# Mutating an antibody Fv against a bacterial SH3 domain-containing protein

The target was an SH3 domain-containing protein from bacteria.

Target sequence: MSRYALLGLGVAASVLVAQAMPATAQRTGRCIVSDPTGTRLNVRNAPQGDVIGRLRNGTEVRIIDTARDHKGQPWAYVGYWRGGRIGWVFREFISCY

Starting Fv, numbered sequentially along each chain: VH: QVQLVQSGAEVKKPGSSVKVSCKASGGTISRDPVSWVRQAPGQGLEWMGWIIAIGDFDNYAQKFQGRVIITADESSNTAYMELNSLKSEDTAVYYCAKTRPPTTTDPDYTLDFNMDIWGQGTMVTVSS VL: DIVLTQTPLSLPVSLGDQASISCRSSQSLLDPFGTTDLHWYLQKPGQSPKLLIYKVSNRASGVPDRFSGSGSGTDFTLKISRVEAEDLGVYFCSQSLNFRPGTFGAGTKLELK

All structures here were modeled, and every effect on binding is a prediction, not a measurement.

## Design 1: heavy-chain D58Y

Heavy-chain D58, in CDR-H2, had no assignable contacts because the starting Fv could not be placed reliably. The D58Y variant showed better predicted binding. The tyrosine grazed target I52, G53 and R54, perhaps offering that strand a broader surface than aspartate could. This design became the reference, the best so far and the basis for further mutations.

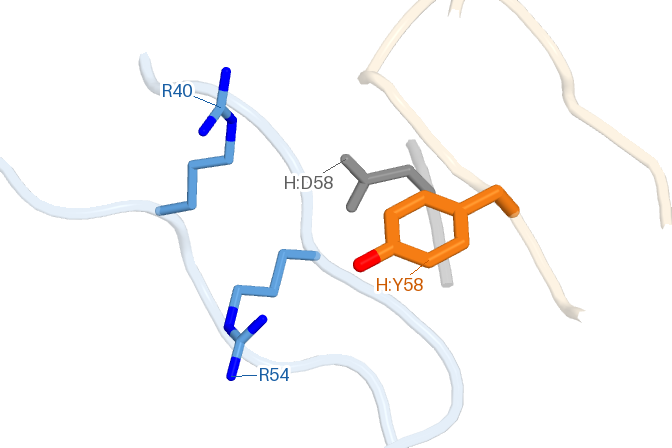
Heavy-chain D58Y is shown with the old side chain in gray, the new one in orange, and target R40 and R54 in blue. The close-ups each come from a single predicted structure, whose polar contacts are dashed; the discussion ignores those that don't recur across predictions.

## Design 2: heavy-chain R31F and G55P

Heavy-chain R31, in CDR-H1, lay against target R82 despite their like charges and hydrogen-bonded to its backbone. Heavy-chain G55, in CDR-H2, brushed target R54, L55, R56 and T59. Relative to the reference, the pair sharply reduced predicted binding. No reliable binding geometry remained. Phenylalanine cannot make arginine's hydrogen bond and proline restricts the backbone, so either could have been responsible.

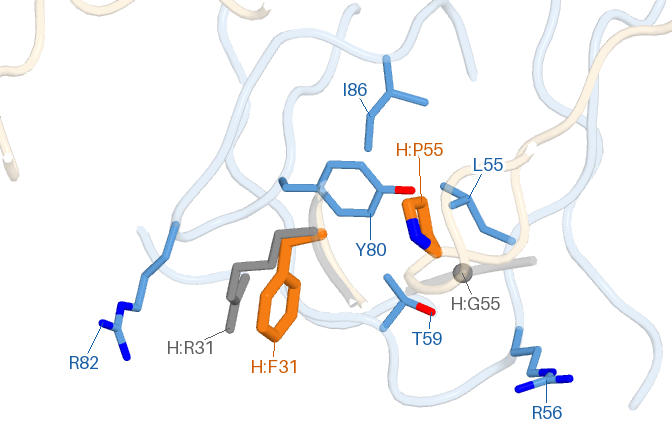
Heavy-chain R31F and G55P are overlaid on the earlier pose, near target R56, T59 and R82.

## Design 3: heavy-chain I54L

Heavy-chain I54 rested against target Y80 and hydrogen-bonded to it through the backbone. The predicted consequence of I54L was strengthened binding. Leucine made the same contacts, so these did not explain the gain, although branching farther from the backbone may have eased the fit. This design became the reference.

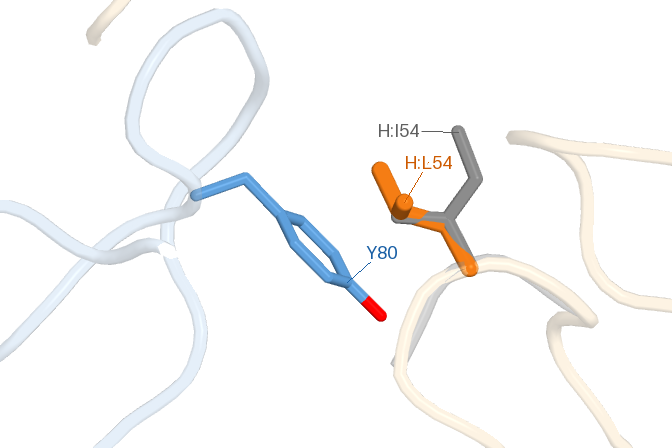
Heavy-chain I54L is shown beside target Y80, with the old binder overlaid on the new pose.

## Design 4: heavy-chain Y58W

By now, heavy-chain Y58 lay against target R40 and R54 and shared a backbone hydrogen bond with R54. The Y58W variant showed poorer predicted binding. Tryptophan still touched target R54 but lost both the R40 contact and the hydrogen bond. Aromatic rings often pair well with arginine, but the larger indole probably kept the backbone from seating. Tyrosine stayed.

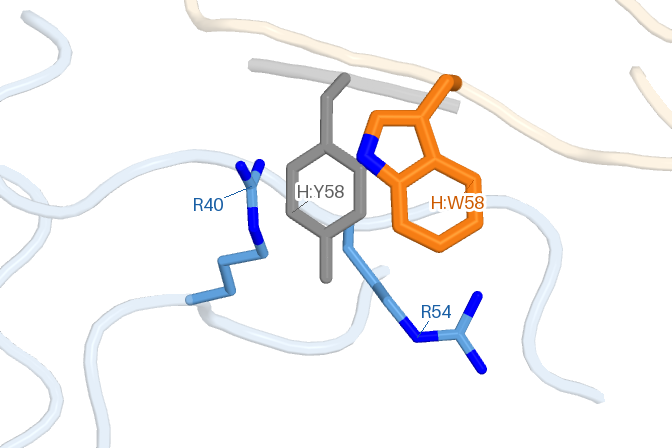
Heavy-chain Y58W is shown with target R40 and R54.

## Design 5: heavy-chain G55N and light-chain F33M

Heavy-chain G55 formed a backbone-to-backbone hydrogen bond with target R56, while light-chain F33, in CDR-L1, leaned on target Y77 and R85. Together, the mutations greatly reduced predicted binding relative to the reference. The Fv's placement became uncertain. A side chain at heavy-chain 55 may have crowded the close backbone approach, or the missing light-chain ring may have mattered.

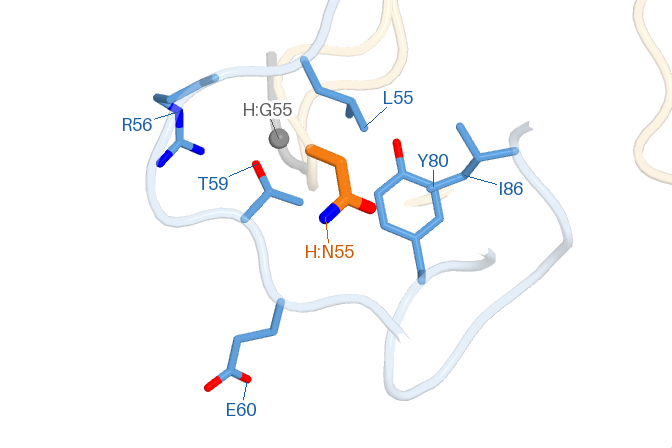
Heavy-chain G55N is overlaid on the earlier pose, near target L55, R56 and T59.

## Design 6: heavy-chain F57Y, P102T and P107I

Heavy-chain F57 nestled among target V43, G53, R54, L55 and I86. In CDR-H3, P102 had no persistent contact, and the P107 backbone hydrogen-bonded to target R62. The predicted consequence of the three mutations was strengthened binding.

Heavy-chain Y57 kept the same neighbors, T102 stayed clear of the target, and I107 only skimmed target R62 and G83. Heavy-chain D108 and T110 also lost hydrogen bonds to target R85. These contacts did not account for the gain, and no single mutation could be credited. All three entered the reference.

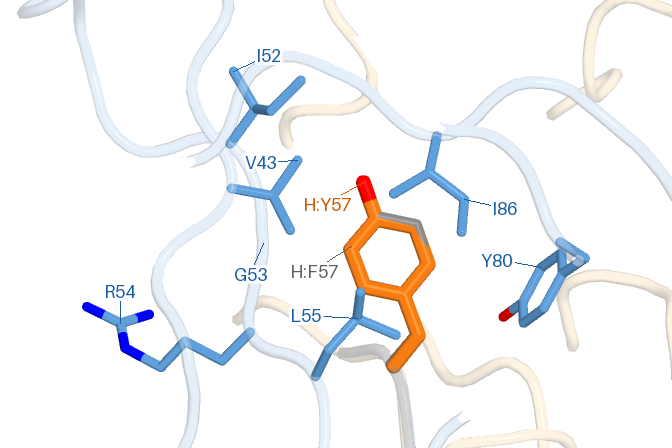
Heavy-chain F57Y is shown among target V43, G53, R54, L55 and I86.

## Design 7: heavy-chain G55A and light-chain F33S

Heavy-chain G55 still held its backbone bond to target R56, and light-chain F33 still met target Y77 and R85. The double variant showed much poorer predicted binding. It could not be placed with confidence. Even a methyl group might be too much at heavy-chain 55, but the loss of the light-chain ring was an equally possible cause.

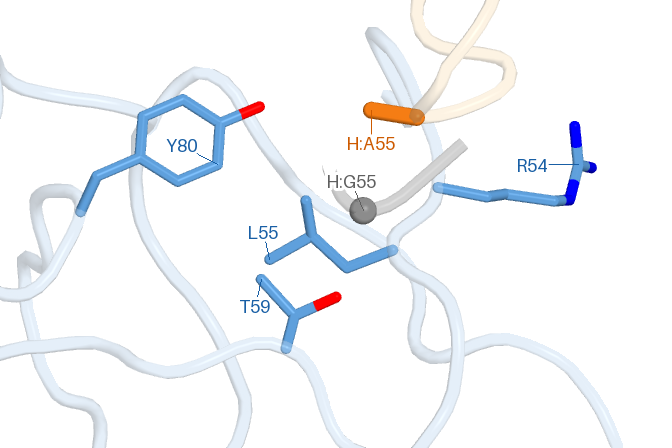
Heavy-chain G55A is shown near target R54, L55, T59 and Y80.

## Design 8: heavy-chain L54F

Heavy-chain L54 contacted target Y80 through packing and a backbone hydrogen bond. Relative to the reference, L54F sharply reduced predicted binding. No dependable arrangement of the complex emerged. Since leucine had outperformed both isoleucine and phenylalanine, shape probably mattered here more than hydrophobicity alone.

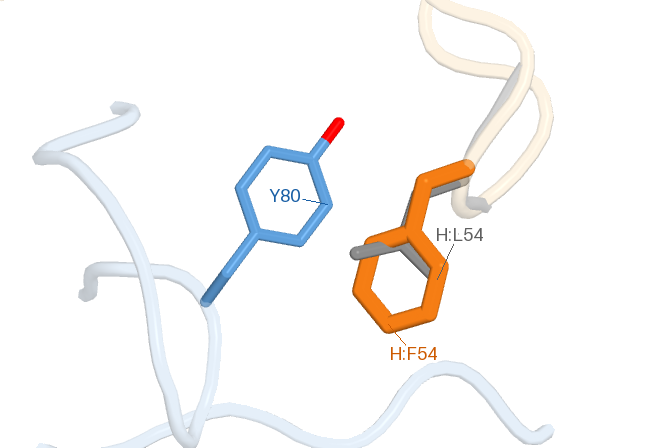
Heavy-chain L54F is shown beside target Y80.

## Design 9: heavy-chain Y57I and light-chain F33I

Heavy-chain Y57 covered the target patch around V43, L55 and I86, and light-chain F33 lay against target Y77 and R85. The predicted consequence of replacing both was severely weakened binding. The binding geometry was again unresolved. Compact, branched isoleucine may have been a poor substitute for a flat ring at either site.

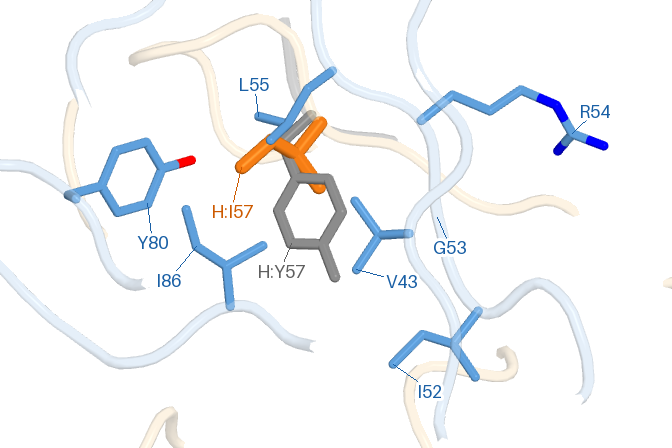
Heavy-chain Y57I is overlaid on the earlier pose, among target V43, G53, R54, L55 and I86.

## Design 10: heavy-chain S30R

Heavy-chain S30, in CDR-H1, made no lasting contact with the target. The S30R variant showed better predicted binding. Arginine made no lasting contact either, leaving the gain unexplained, though an indirect effect on the loop was possible. This design became the reference.

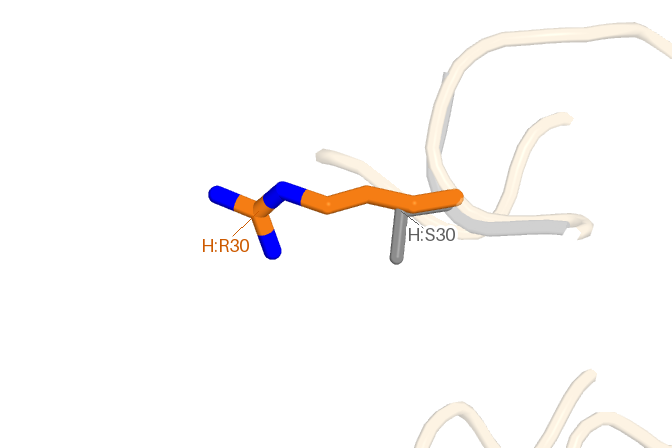
Heavy-chain S30R is shown with no target residue close enough to draw.

## Design 11: heavy-chain D56N

Heavy-chain D56 lay against target R56 and formed a salt bridge with it. Relative to the reference, D56N greatly reduced predicted binding. Asparagine kept the contact but not the salt bridge, and heavy-chain L111 lost its packing against target R85. Because the two side chains are nearly the same size, the missing negative charge was the likely cause.

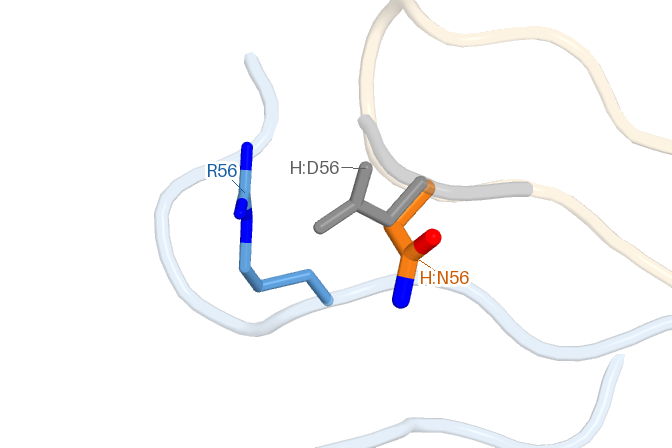
Heavy-chain D56N is shown beside target R56.

## Design 12: heavy-chain Y109Q

Heavy-chain Y109, in CDR-H3, lay across target G83 and G84 and shared a backbone hydrogen bond with target R85. The predicted consequence of Y109Q was greatly weakened binding. Glutamine merely grazed target G84, the backbone bond disappeared, and heavy-chain D108 lost its salt bridge to target R85. Glycines leave flat backbone exposed, and a ring resting there probably steadied this stretch of CDR-H3.

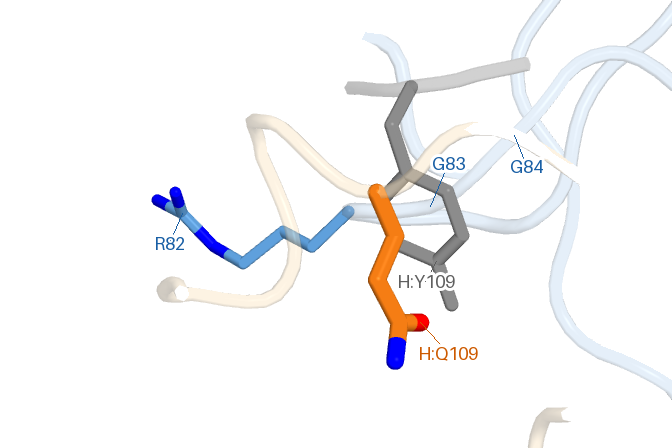
Heavy-chain Y109Q is shown near target R82, G83 and G84, with the old binder overlaid on the new pose.

## Design 13: heavy-chain D56E and I107Y

Heavy-chain D56 was paired with target R56, while heavy-chain I107 only brushed target R62, R82 and G83. The double variant showed better predicted binding.

Heavy-chain E56 still touched target R56 but now formed a salt bridge and a backbone hydrogen bond with target R40. Heavy-chain Y107 settled against target R82, and its backbone bonded to target R62. Glutamate's longer reach and tyrosine's broader surface could each have helped. Both entered the reference.

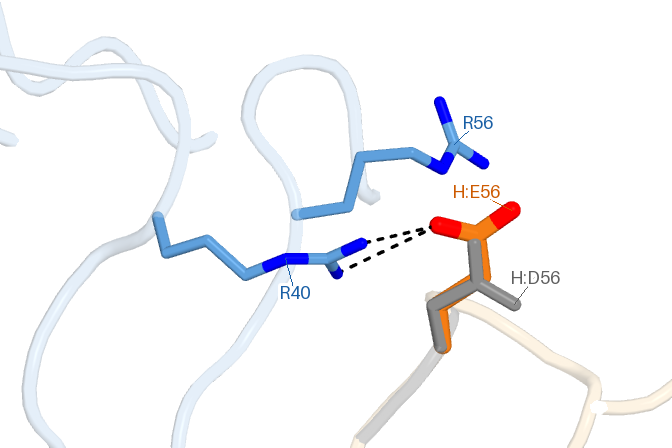
Heavy-chain D56E is shown with target R40 and R56.

## Design 14: heavy-chain W50L

Heavy-chain W50, in CDR-H2, made only glancing contact with target I52. Relative to the reference, W50L reduced predicted binding. Leucine lost that contact, and nearby residues shifted: heavy-chain Y57 gained a hydrogen bond to the target I52 backbone but lost its packing against target R54, and heavy-chain N59 lost its hydrogen bond to R54. Tryptophan probably served mainly to brace the loop, and it was retained.

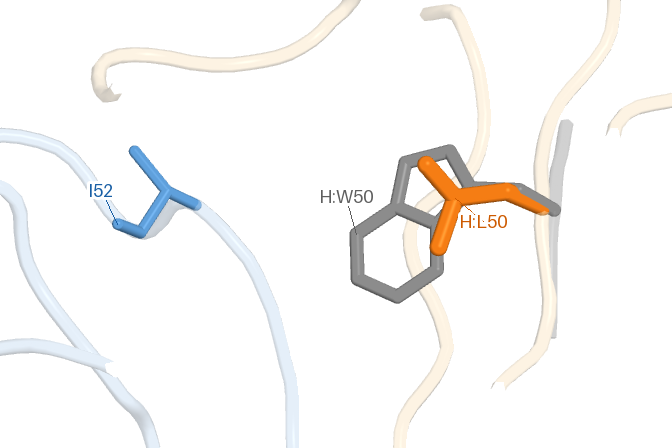
Heavy-chain W50L is shown near target I52.

## Design 15: heavy-chain E56F, N59S and Y107D

Heavy-chain E56 engaged target R40 and R56, and heavy-chain Y107 engaged target R62 and R82. Heavy-chain N59 lay against target I52 and G53, hydrogen-bonding to the I52 backbone and to R54. The predicted consequence of the three mutations was severely weakened binding.

Heavy-chain F56 touched both arginines but could form no salt bridge, S59 kept only the bond to target I52, and D107 kept only the bond to target R62. Heavy-chain Y58 lost contact with target R40, while heavy-chain Y57 gained a hydrogen bond to the target I86 backbone. The lost charge at heavy-chain 56 echoed D56N, but the blame could not be apportioned.

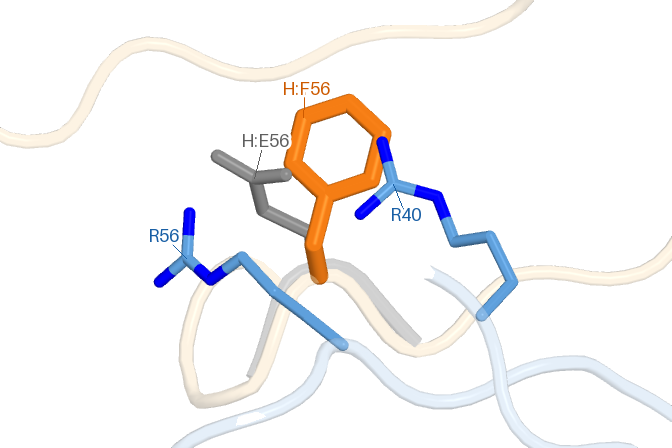
Heavy-chain E56F is shown with target R40 and R56.

## Design 16: heavy-chain Y107I

Heavy-chain Y107 rested on target R82 and bonded to target R62 through its backbone. The Y107I variant showed poorer predicted binding. Isoleucine lost both interactions and just reached target G83. This reversal showed that tyrosine contributed in the presence of heavy-chain E56, though it left glutamate's own share of the earlier gain unknown.

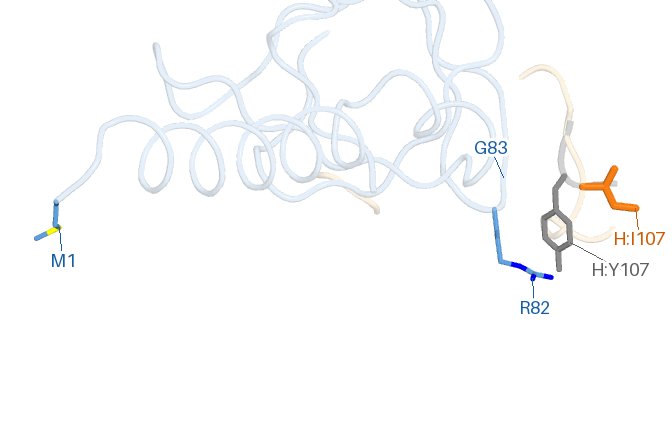
Heavy-chain Y107I is shown near target R82 and G83.

## Design 17: heavy-chain Y107M

The reference again supplied heavy-chain Y107, with its contacts to target R62 and R82. Methionine did essentially nothing to predicted binding. It kept the backbone bond to target R62 without packing against R82, suggesting that the bond mattered more than the ring. The reference was unchanged.

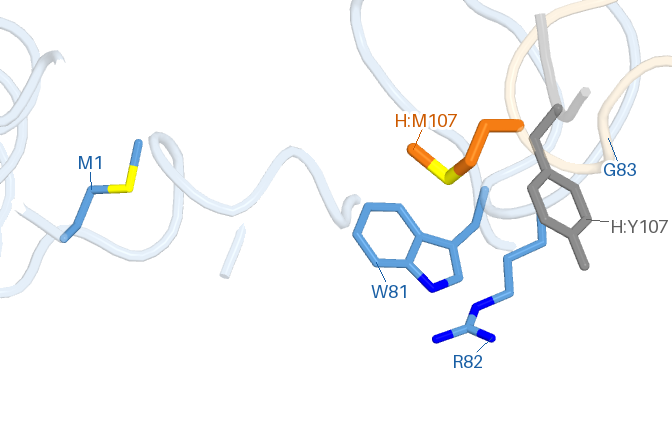
Heavy-chain Y107M is shown near target W81, R82 and G83.

## Design 18: heavy-chain Y107G

This mutation removed the heavy-chain Y107 side chain, which lay against target R82 next to the backbone bond with target R62. The predicted consequence of Y107G was weakened binding. Glycine only skimmed target G83 and G84, and the bond was lost. The added flexibility may have let the backbone drift out of position.

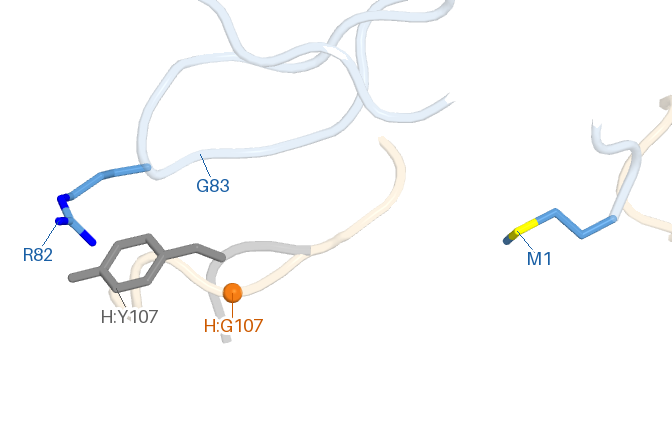
Heavy-chain Y107G is shown near target R82 and G83.

## The resulting Fv

Design 13 was the best overall, with a confidently modeled interface and far better predicted binding than the start. It carried heavy-chain S30R, I54L, D56E, F57Y, D58Y, P102T and P107Y, with the light chain unchanged.

Final sequence: VH: QVQLVQSGAEVKKPGSSVKVSCKASGGTIRRDPVSWVRQAPGQGLEWMGWIIALGEYYNYAQKFQGRVIITADESSNTAYMELNSLKSEDTAVYYCAKTRPTTTTDYDYTLDFNMDIWGQGTMVTVSS VL: DIVLTQTPLSLPVSLGDQASISCRSSQSLLDPFGTTDLHWYLQKPGQSPKLLIYKVSNRASGVPDRFSGSGSGTDFTLKISRVEAEDLGVYFCSQSLNFRPGTFGAGTKLELK

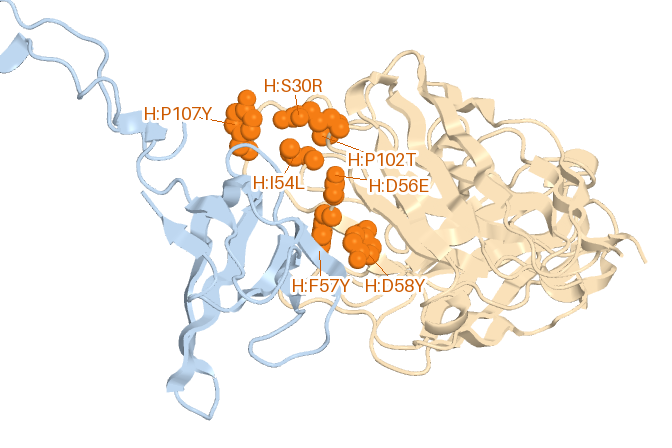
The final complex is shown with the target in pale blue, the binder in pale orange, and side chains that differ from the start as orange spheres.

## What the target wants from a binder

The predictions favored a CDR-H2 fitted closely to the target's I52–R56 strand. In the heavy chain, that meant leucine at 54 against target Y80, an acid at 56 for target R40 or R56, and tyrosine at 58 against target R40 and R54. Tryptophan at heavy-chain 50 appeared to support the loop. The best design also had heavy-chain G55 bonded to the target backbone, a ring at 57 near target V43, L55 and I86, and N59 bonded to target I52 and R54, though none of these was tested alone.

In CDR-H3, the predictions favored heavy-chain Y109 over target G83 and G84, with D108 bridging target R62 and R85 and L111 against target G84 and R85. At heavy-chain 107, tyrosine or methionine served best, both keeping the backbone bond to target R62. Heavy-chain R31 bonded to target R82, and light-chain F33 and F99 met target Y77 and I52, respectively. Heavy-chain R30 was favored without any lasting contact.

The predictions argued against neutralizing heavy-chain 56, adding bulk at heavy-chain 54 or 58, removing the ring at heavy-chain 50 or 109, and settling for isoleucine or glycine at heavy-chain 107. Every design that altered heavy-chain G55 or light-chain F33 also fared far worse, but always alongside another mutation, so the case for preserving each was less certain.